Editing a minibinder against an AraC/XylS-type protein

The starting design is an 83-residue minibinder of three helices, set against an HTH AraC/XylS-type domain-containing protein from Bacteroidota.

Target sequence: MLPHNRPDIRSLFESLLPYFDAGVKPADEILRLKMTEGLYTILNTDVNLYASLFDFADPWKINIIDFMEKNYMNEMSMAEIALYTGRSLSTFKRDFHQYSNLTPQKWIIRRRLEAAHELLQKGGKKISDICYEVGFKNLSHFYRLYKETYGLTPGMA

Starting design: MSKEIKKELKEFLEEFEKYASSRRYRVAELLEGYLFFIEVLMERRAKEDGEEELPEEFEKMLDFIYSIAEDLEERVDEDEDDD

Folding the sequences together gives this model.
């Protein structure tokens, strides 16, 4: 759900208005920047998600591992991750396999558990808050997966 | 010409702001709408320059971004069933 007060989206659209005036002709490079800005601004729920989209050599193929390390806590399907990294789903799965023997879903689960473990060791946060912060949606599943991975319940960590 | 498209852009933005207050999310529609106005701008430039084709790189960027919007629309339809 988009918030009602998105002045950045309003500004994005309004920035196009001068280019429709006679005698105001944007260079191709400006149009490219506007397309990129539009993508970042409209999809912006995490600024790090799109940092590499401006790369012209292979502009939409973001490093998969870097992307997933920055976004493991976010709720995204495998198809969404593929699209955000500039790939079809099949290409994403093939490219991911070059970096890991885990499936992308298992990689994310492992990474979420690792982040949760680190937060539990530091203390100071409720177990449920940690669970949701690292991206799990079901507390019971988090308890089970954590115990399977670390041999202890989150409360005993 | 230019007055008409500027008015249309402002009207699109006003309608979007109304919809955002009453619906879960409009990300795909907003992205498609922004790209529509970018395409209008590109077409006007090409017409003024006597060029009839967009650079291939821009076509690839547009195709990719539209594919993102289409995927987001499909996911909205799948998520409408709340328990």
């Amino acid at each position: 759900m988009l918030p009602h007060n998105r002045p950045d989206i309003r500004s994005l659209f309004e920035s196009l208005l001068p280019y429709f005036d006679a005698g105001v002709k944007p260079a191709d490079e400006i149009l490219r920047l506007k397309m990129t800005e539009g993508l970042y601004t409209i999809l912006n729920t995490d600024v790090n998600l799109y940092a590499s989209l401006f790369d012209f050599a292979d502009p939409w193929k973001i490093n998969i591992i870097d992307f997933m390390e920055k976004n493991y806590m976010n709720e995204m399907s495998m198809a969404e991750i593929a699209l955000y990294t500039g790939r079809s789903l099949s290409t994403f799965k093939r490219d991911f396999h070059q970096y890991s023997n885990l499936t992308p879903q298992k990689w994310i689960i492992r990474r979420r558990l690792e982040a949760a473990h680190e937060l539990l060791q530091k203390g100071g946060k409720k177990i449920s808050d940690i669970c949701y912060e690292v991206g799990f949606k079901n507390l019971s599943h988090f308890y089970r997966l954590y115990k399977e991975t670390y041999g202890l319940t989150p409360g005993m960590a | 010409m230019s007055k008409e498209i500027k008015k249309e852009l402002k009207e699109f933005l006003e309608e979007f702001e109304k919809y955002a207050s009453s619906r879960r999310y409009r990300v795909a529609e907003l992205l498609e709408g922004y790209l529509f106005f970018i395409e209008v701008l590109m077409e006007r430039r090409a017409k003024e320059d006597g060029e009839e084709e967009l650079p291939e790189e821009f076509e690839k960027m547009l195709d990719f971004i539209y594919s993102i919007a289409e995927d987001l629309e499909e996911r909205v339809d799948e998520d409408e069933d709340d328990d």

The binder's first helix lies along target F13, L17 and F20. Its second runs across a hydrophobic surface that includes target L16, L31, M35 and I42, and its third reaches target R32, L39 and W60. All structures and changes in binding described here are computed, not measured. Each mutant is built on the running best and compared with it, and edits are carried forward only when it takes the lead.

The first mutant carries Y34W and R45Q. Binder Y34 sits among target L12, F13, L16, G38 and I42 and hydrogen-bonds to the K34 backbone; binder R45 forms a salt bridge with target D28. Predicted affinity is about unchanged. The binder shifts and glutamine loses the salt bridge, but tryptophan keeps tyrosine's contacts, probably because it too is an aromatic hydrogen-bond donor.

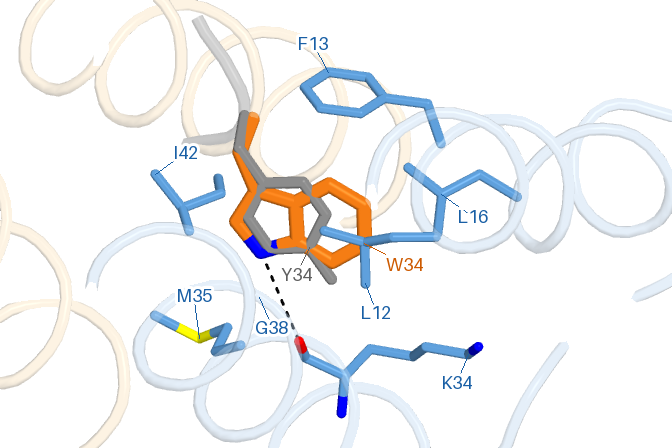
Y34W, with the old side chain in gray, the new one in orange, and target residues including F13, L16 and K34 in blue. These views use one predicted model apiece and draw its polar contacts as dashes; the text follows the consensus of the predictions, so the two can differ.

Next come L30R and F64I. Binder L30 rests against target I9, F13 and I42, and binder F64 against target W60 and G86. The pair is expected to reduce affinity greatly, and no reliable bound structure emerges. Placing a charge in a hydrophobic patch is a likely cause, though losing the ring may also count.

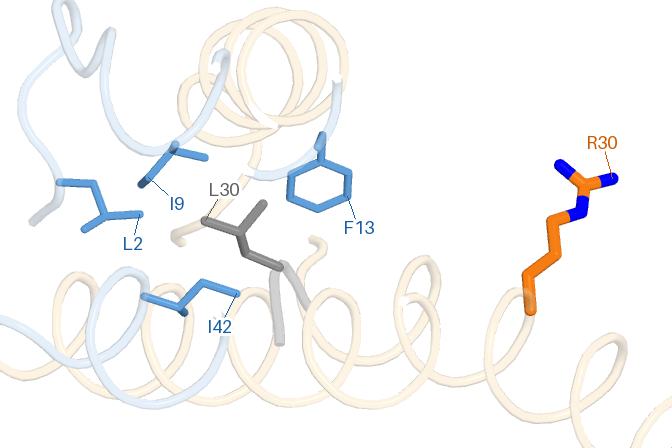
L30R with target L2, I9, F13 and I42.

F12G and L41E replace binder residues that touch, respectively, target F13 and target Y19, F20 and L31. This is a far poorer predicted binder, with no dependable placement on the target. Either edit could be responsible: glycine removes a side chain and tends to destabilize helices, while glutamate is costly to bury.

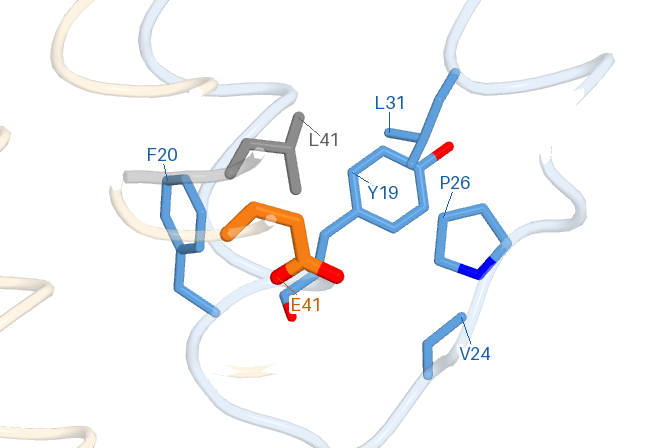
L41E with target Y19, F20 and L31.

L13I alters a contact with target R10 and F13, and R45K shortens the side chain paired with target D28. Predicted binding stays about level. Isoleucine meets target F13, E14 and L17, and lysine keeps the salt bridge. Both preserve the old chemistry, which may explain the tolerance.

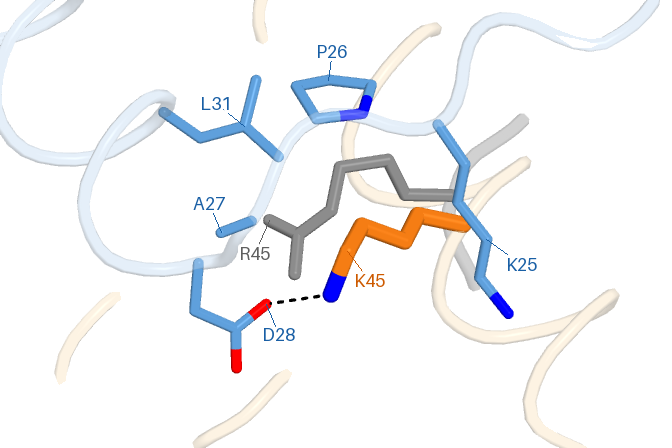
R45K with target K25, P26, A27 and D28.

L30M and Y34E change neighbors on the second helix, whose old side chains both touch target F13 and I42. Binding is predicted to be severely impaired, and the complex cannot be modelled with confidence. Methionine is a mild substitute for leucine, so suspicion falls on glutamate, which brings a charge to the ring's hydrophobic site.

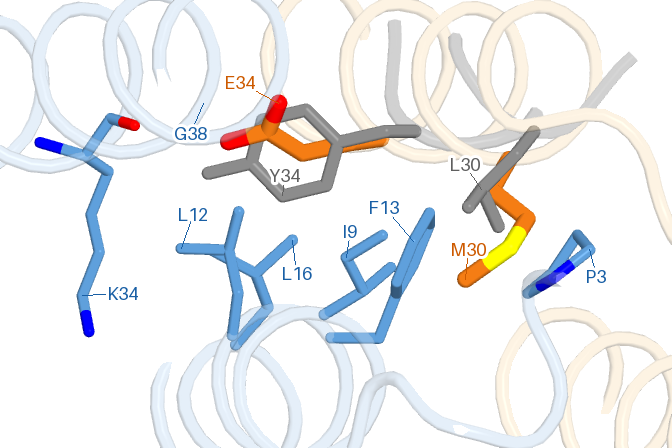
Y34E and L30M with target I9, L12, F13, L16 and K34.

E17P removes the binder's salt bridge to target R10, and R45K again changes the partner of target D28. This mutant is expected to enhance affinity, and it becomes the running best with both edits. Lysine keeps its salt bridge, while proline makes no lasting contact. The binder settles differently, with its L13 backbone hydrogen-bonding to target R10 and its F16 reaching target R6. Proline may reshape the first helix favorably, since R45K brought no gain alongside L13I, but neither edit is tested alone.

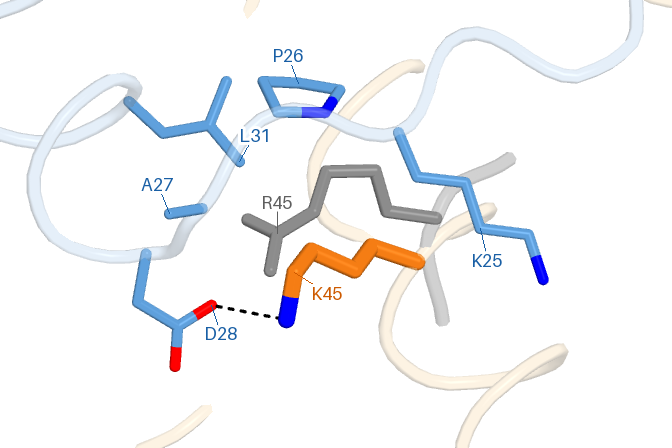
R45K with target P26, A27 and D28.

Y25K, in a binder loop, and D79L, in the third helix, replace residues with no stable hold on the target. The result is a poorer predicted binder. Neither new side chain engages the target, so direct contacts do not explain the loss, although the binder does move.

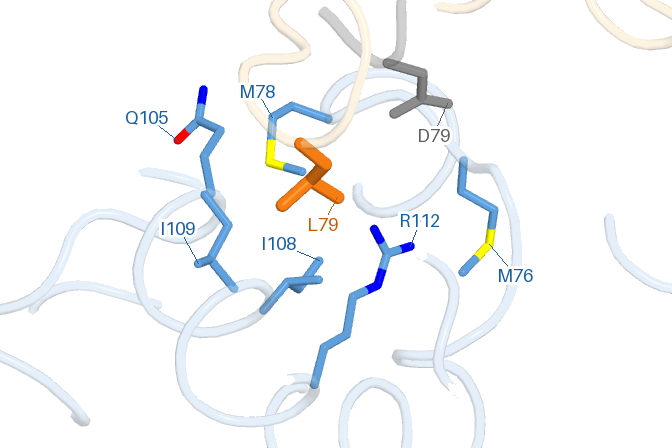
D79L with target M76, M78, I108 and R112.

In I65L with D71K, the old isoleucine touches target L39 and the aspartate has no steady partner. Little change in affinity is predicted. Leucine reaches target M35 as well as L39, and lysine stays free. One aliphatic side chain seems to serve about as well as another here.

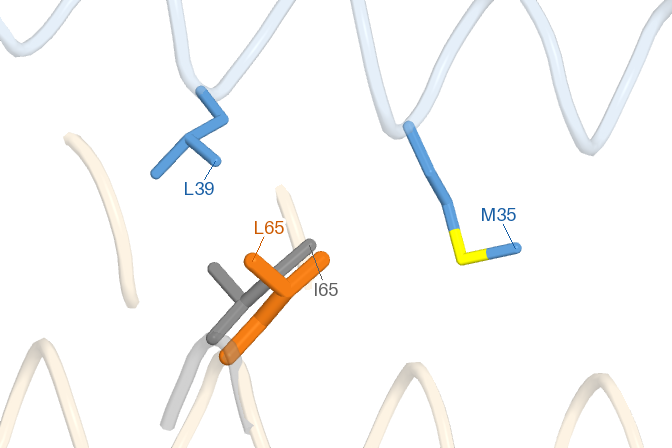
I65L with target M35 and L39.

M42H and M61Y replace two binder methionines, the first against target L31 and M35, the second against target R32 and M35. Together they are predicted to impair binding. Histidine gains a hydrogen bond to target D28 but leaves M35, and tyrosine gains one to target T36. The binder shifts, perhaps because rigid rings fit here less well than flexible chains.

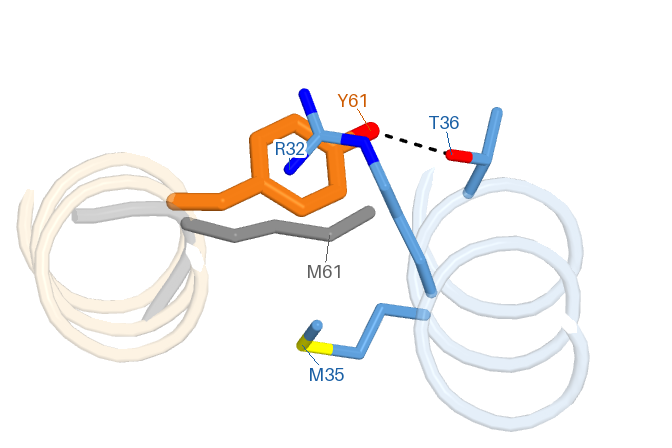
M61Y with target R32, M35 and T36.

The next edits are L9S and E48D. Binder L9 spans target F13, L16, L17 and F20, whereas binder E48 only grazes target K25. Affinity is expected to fall. Serine retains just the F20 contact, aspartate remains marginal, and binder K6 loses its salt bridge to target D21. The lost hydrophobic coverage is the likelier cause.

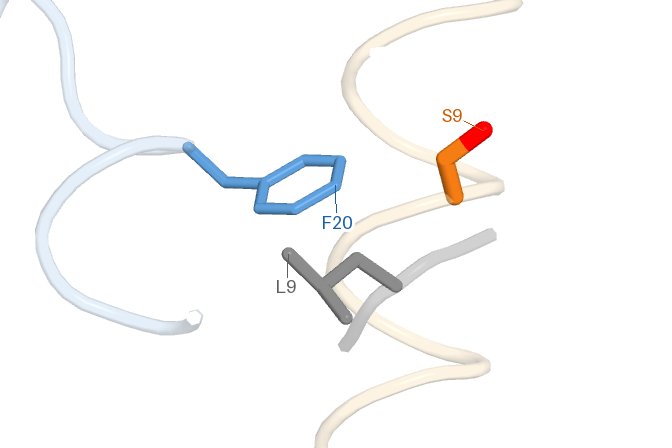
L9S with target F20.

F58N and I65Q put amides on the third helix, where phenylalanine lay against target D28, R32 and M35 and isoleucine against target L39. This is a better predicted binder, and both edits join the running best. Asparagine hydrogen-bonds to target D28 and R32. Glutamine touches target M35 and L39 and hydrogen-bonds to the M35 backbone. An amide can both donate and accept hydrogen bonds, so it plausibly suits the charged pair better than a phenyl ring does.

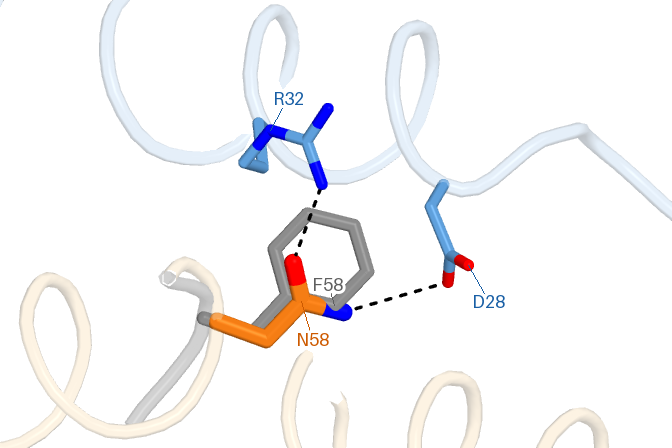
F58N with target D28 and R32.

Y34F removes the hydroxyl from the binder side chain that bonds to the target K34 backbone, and K60I changes a residue with no regular target contact. A large drop in affinity is predicted. Phenylalanine keeps the hydrophobic contacts without the hydrogen bond, isoleucine finds no partner, and binder E57 loses target R32 as the binder moves. The earlier tolerance of tryptophan suggests that the donor matters, though K60I may contribute.

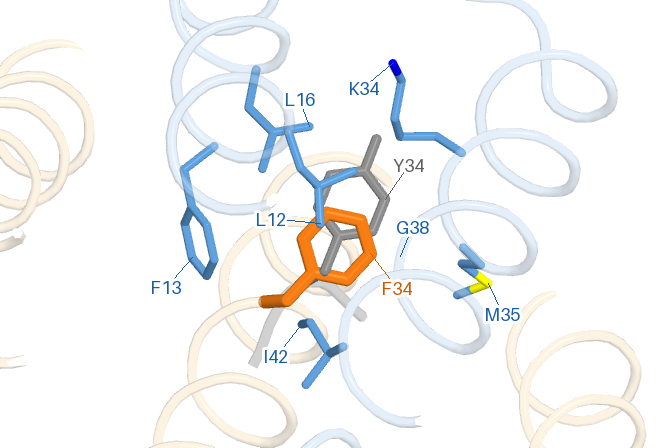
Y34F with target L12, F13, L16, K34 and I42.

P17L and D63N both change binder residues that make no consistent target contact. The mutant is predicted to impair binding. Leucine only brushes target R10, asparagine stays unengaged, and the contacts from binder L13 to target R10 and binder F16 to target R6 disappear. Both arrived with proline, which fits an indirect role for it in positioning the helix.

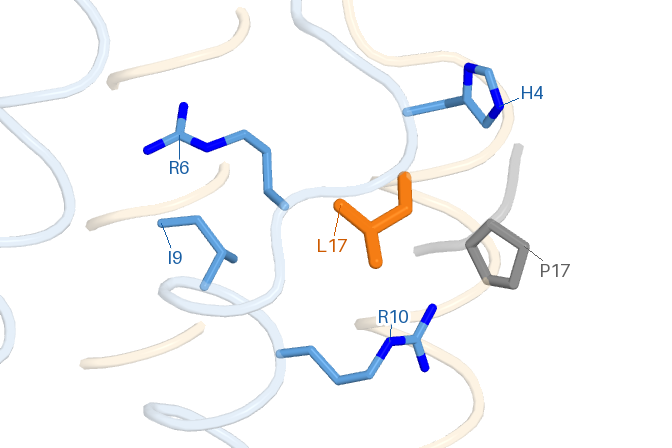
P17L with target H4, R6, I9 and R10.

E57D shortens the glutamate paired with target R32, and L62Y enlarges the leucine touching target M35. These edits are expected to reduce affinity sharply. Neither new residue holds on to the target, and binder N58 loses its hydrogen bonds to target D28 and R32. A shorter acid and a bulkier neighbor may together dislodge this part of the helix.

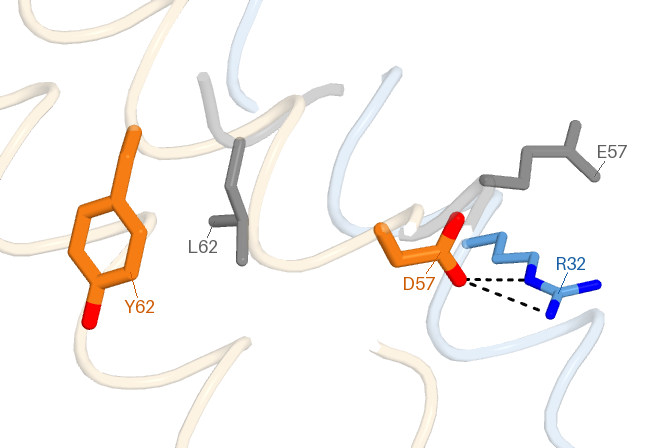
E57D and L62Y with target R32.

F16Q replaces a ring lying against target R6, I9 and R10, while E70H changes a residue without a settled partner. Predicted affinity holds roughly steady. Glutamine merely skims target H4, histidine is unengaged, and the binder L13 backbone bond to target R10 is lost. These contacts appear dispensable, so they may not explain the earlier gain with proline.

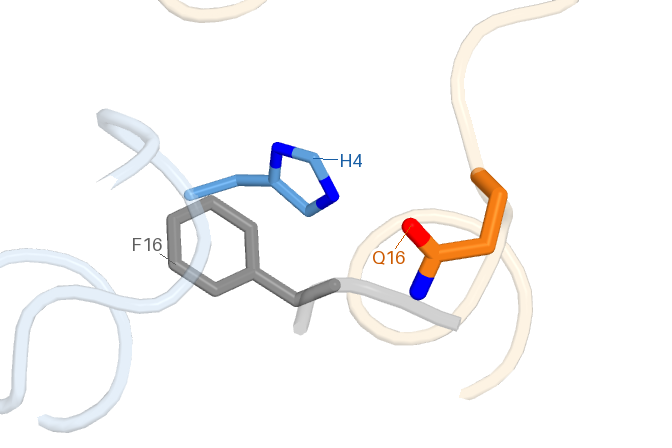
F16Q with target H4.

In L13F with F64K, the old leucine touches target F13, E14 and L17, and the old phenylalanine target P59, G86 and R87. The combination makes a poorer predicted binder. The new ring keeps target F13 but turns toward H4, I9 and R10, and lysine makes no lasting contact. Both the displaced first helix and the vacated ring site could contribute.

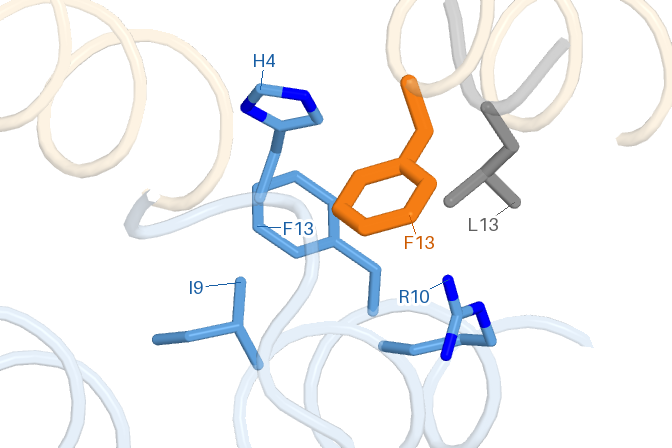
L13F with target H4, I9, R10 and F13.

E48L changes the residue that skirts target K25, and M61L the one touching target R32, M35 and W60. The prediction shows no clear change in binding. Binder L48 now lies against target K25, and binder L61 keeps target R32 and M35 but not W60. A non-aromatic hydrophobic side chain seems sufficient at position 61.

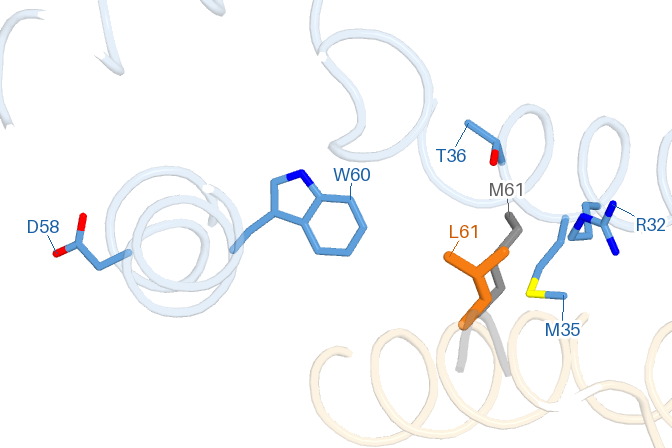
M61L with target R32, M35 and W60.

Q65L removes the amide bonded to the target M35 backbone, and D71R replaces a residue now touching target S88. Affinity is expected to stay much the same. Leucine still contacts target M35 and L39, and arginine only just reaches target P59. The glutamine's hydrogen bond thus looks optional, hinting that F58N supplied more of their shared gain.

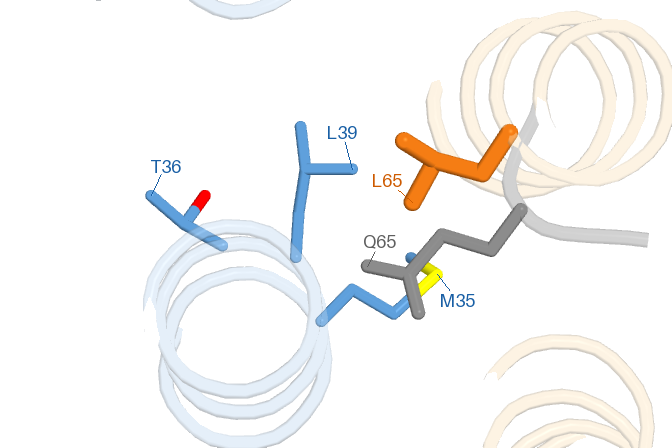
Q65L with target M35, T36 and L39.

A20Y enlarges a binder residue touching target N5, and F64H changes the ring against target P59, G86 and R87. They are predicted to impair binding. Tyrosine finds no stable partner, and histidine keeps only a faint contact with target P59. A smaller, more polar ring may cover this site poorly, although A20Y could share the responsibility.

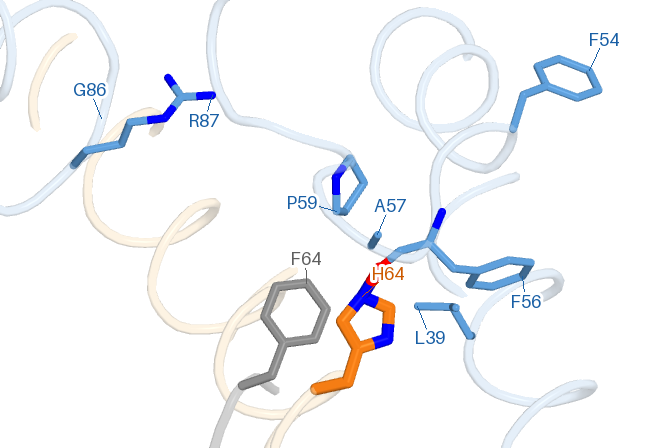
F64H with target P59, G86 and R87.

The best design overall carries E17P, R45K, F58N and I65Q. It is a far better predicted binder than the start, and its interface is modelled with confidence.

Final design: MSKEIKKELKEFLEEFPKYASSRRYRVAELLEGYLFFIEVLMERKAKEDGEEELPEENEKMLDFQYSIAEDLEERVDEDEDDD

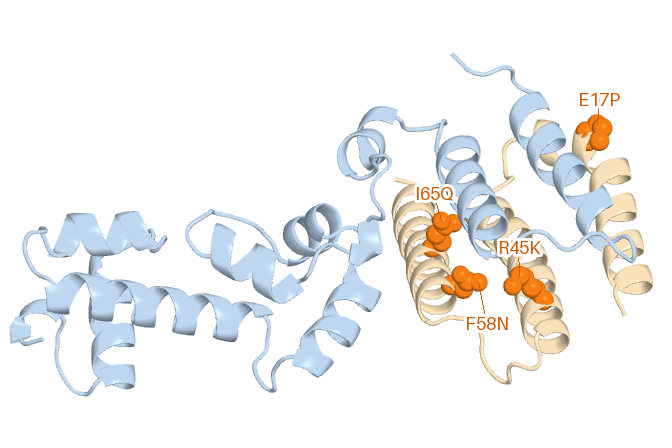
The final complex, with the target in pale blue, the binder in pale orange and the side chains that differ from the start as orange spheres.

The predictions favor a hydrophobic core with well-placed polar partners at its edge, though paired edits make each assignment an inference. Binder L9, L30 and L41 cover the surface formed by target I9, F13, L16, F20, L31 and I42, and mutants that put serine or a charge at these positions fare poorly. Position 34 appears to need an aromatic side chain that can donate a hydrogen bond to the target K34 backbone, as tyrosine and tryptophan do.

At target D28 and R32, the predictions favor asparagine at binder position 58 and full-length glutamate at 57, with lysine or arginine at 45, although glutamine is tolerated there. Around target M35, they favor methionine or leucine at binder positions 42, 61 and 62 over rings, while position 65 accepts isoleucine, leucine or glutamine. Phenylalanine at 64 and proline at 17 are worth keeping, since every mutant that replaces them is a poorer predicted binder. The changes to avoid are charges in the hydrophobic core, bulky rings beside target M35, and loss of the hydrogen-bond donor at binder position 34.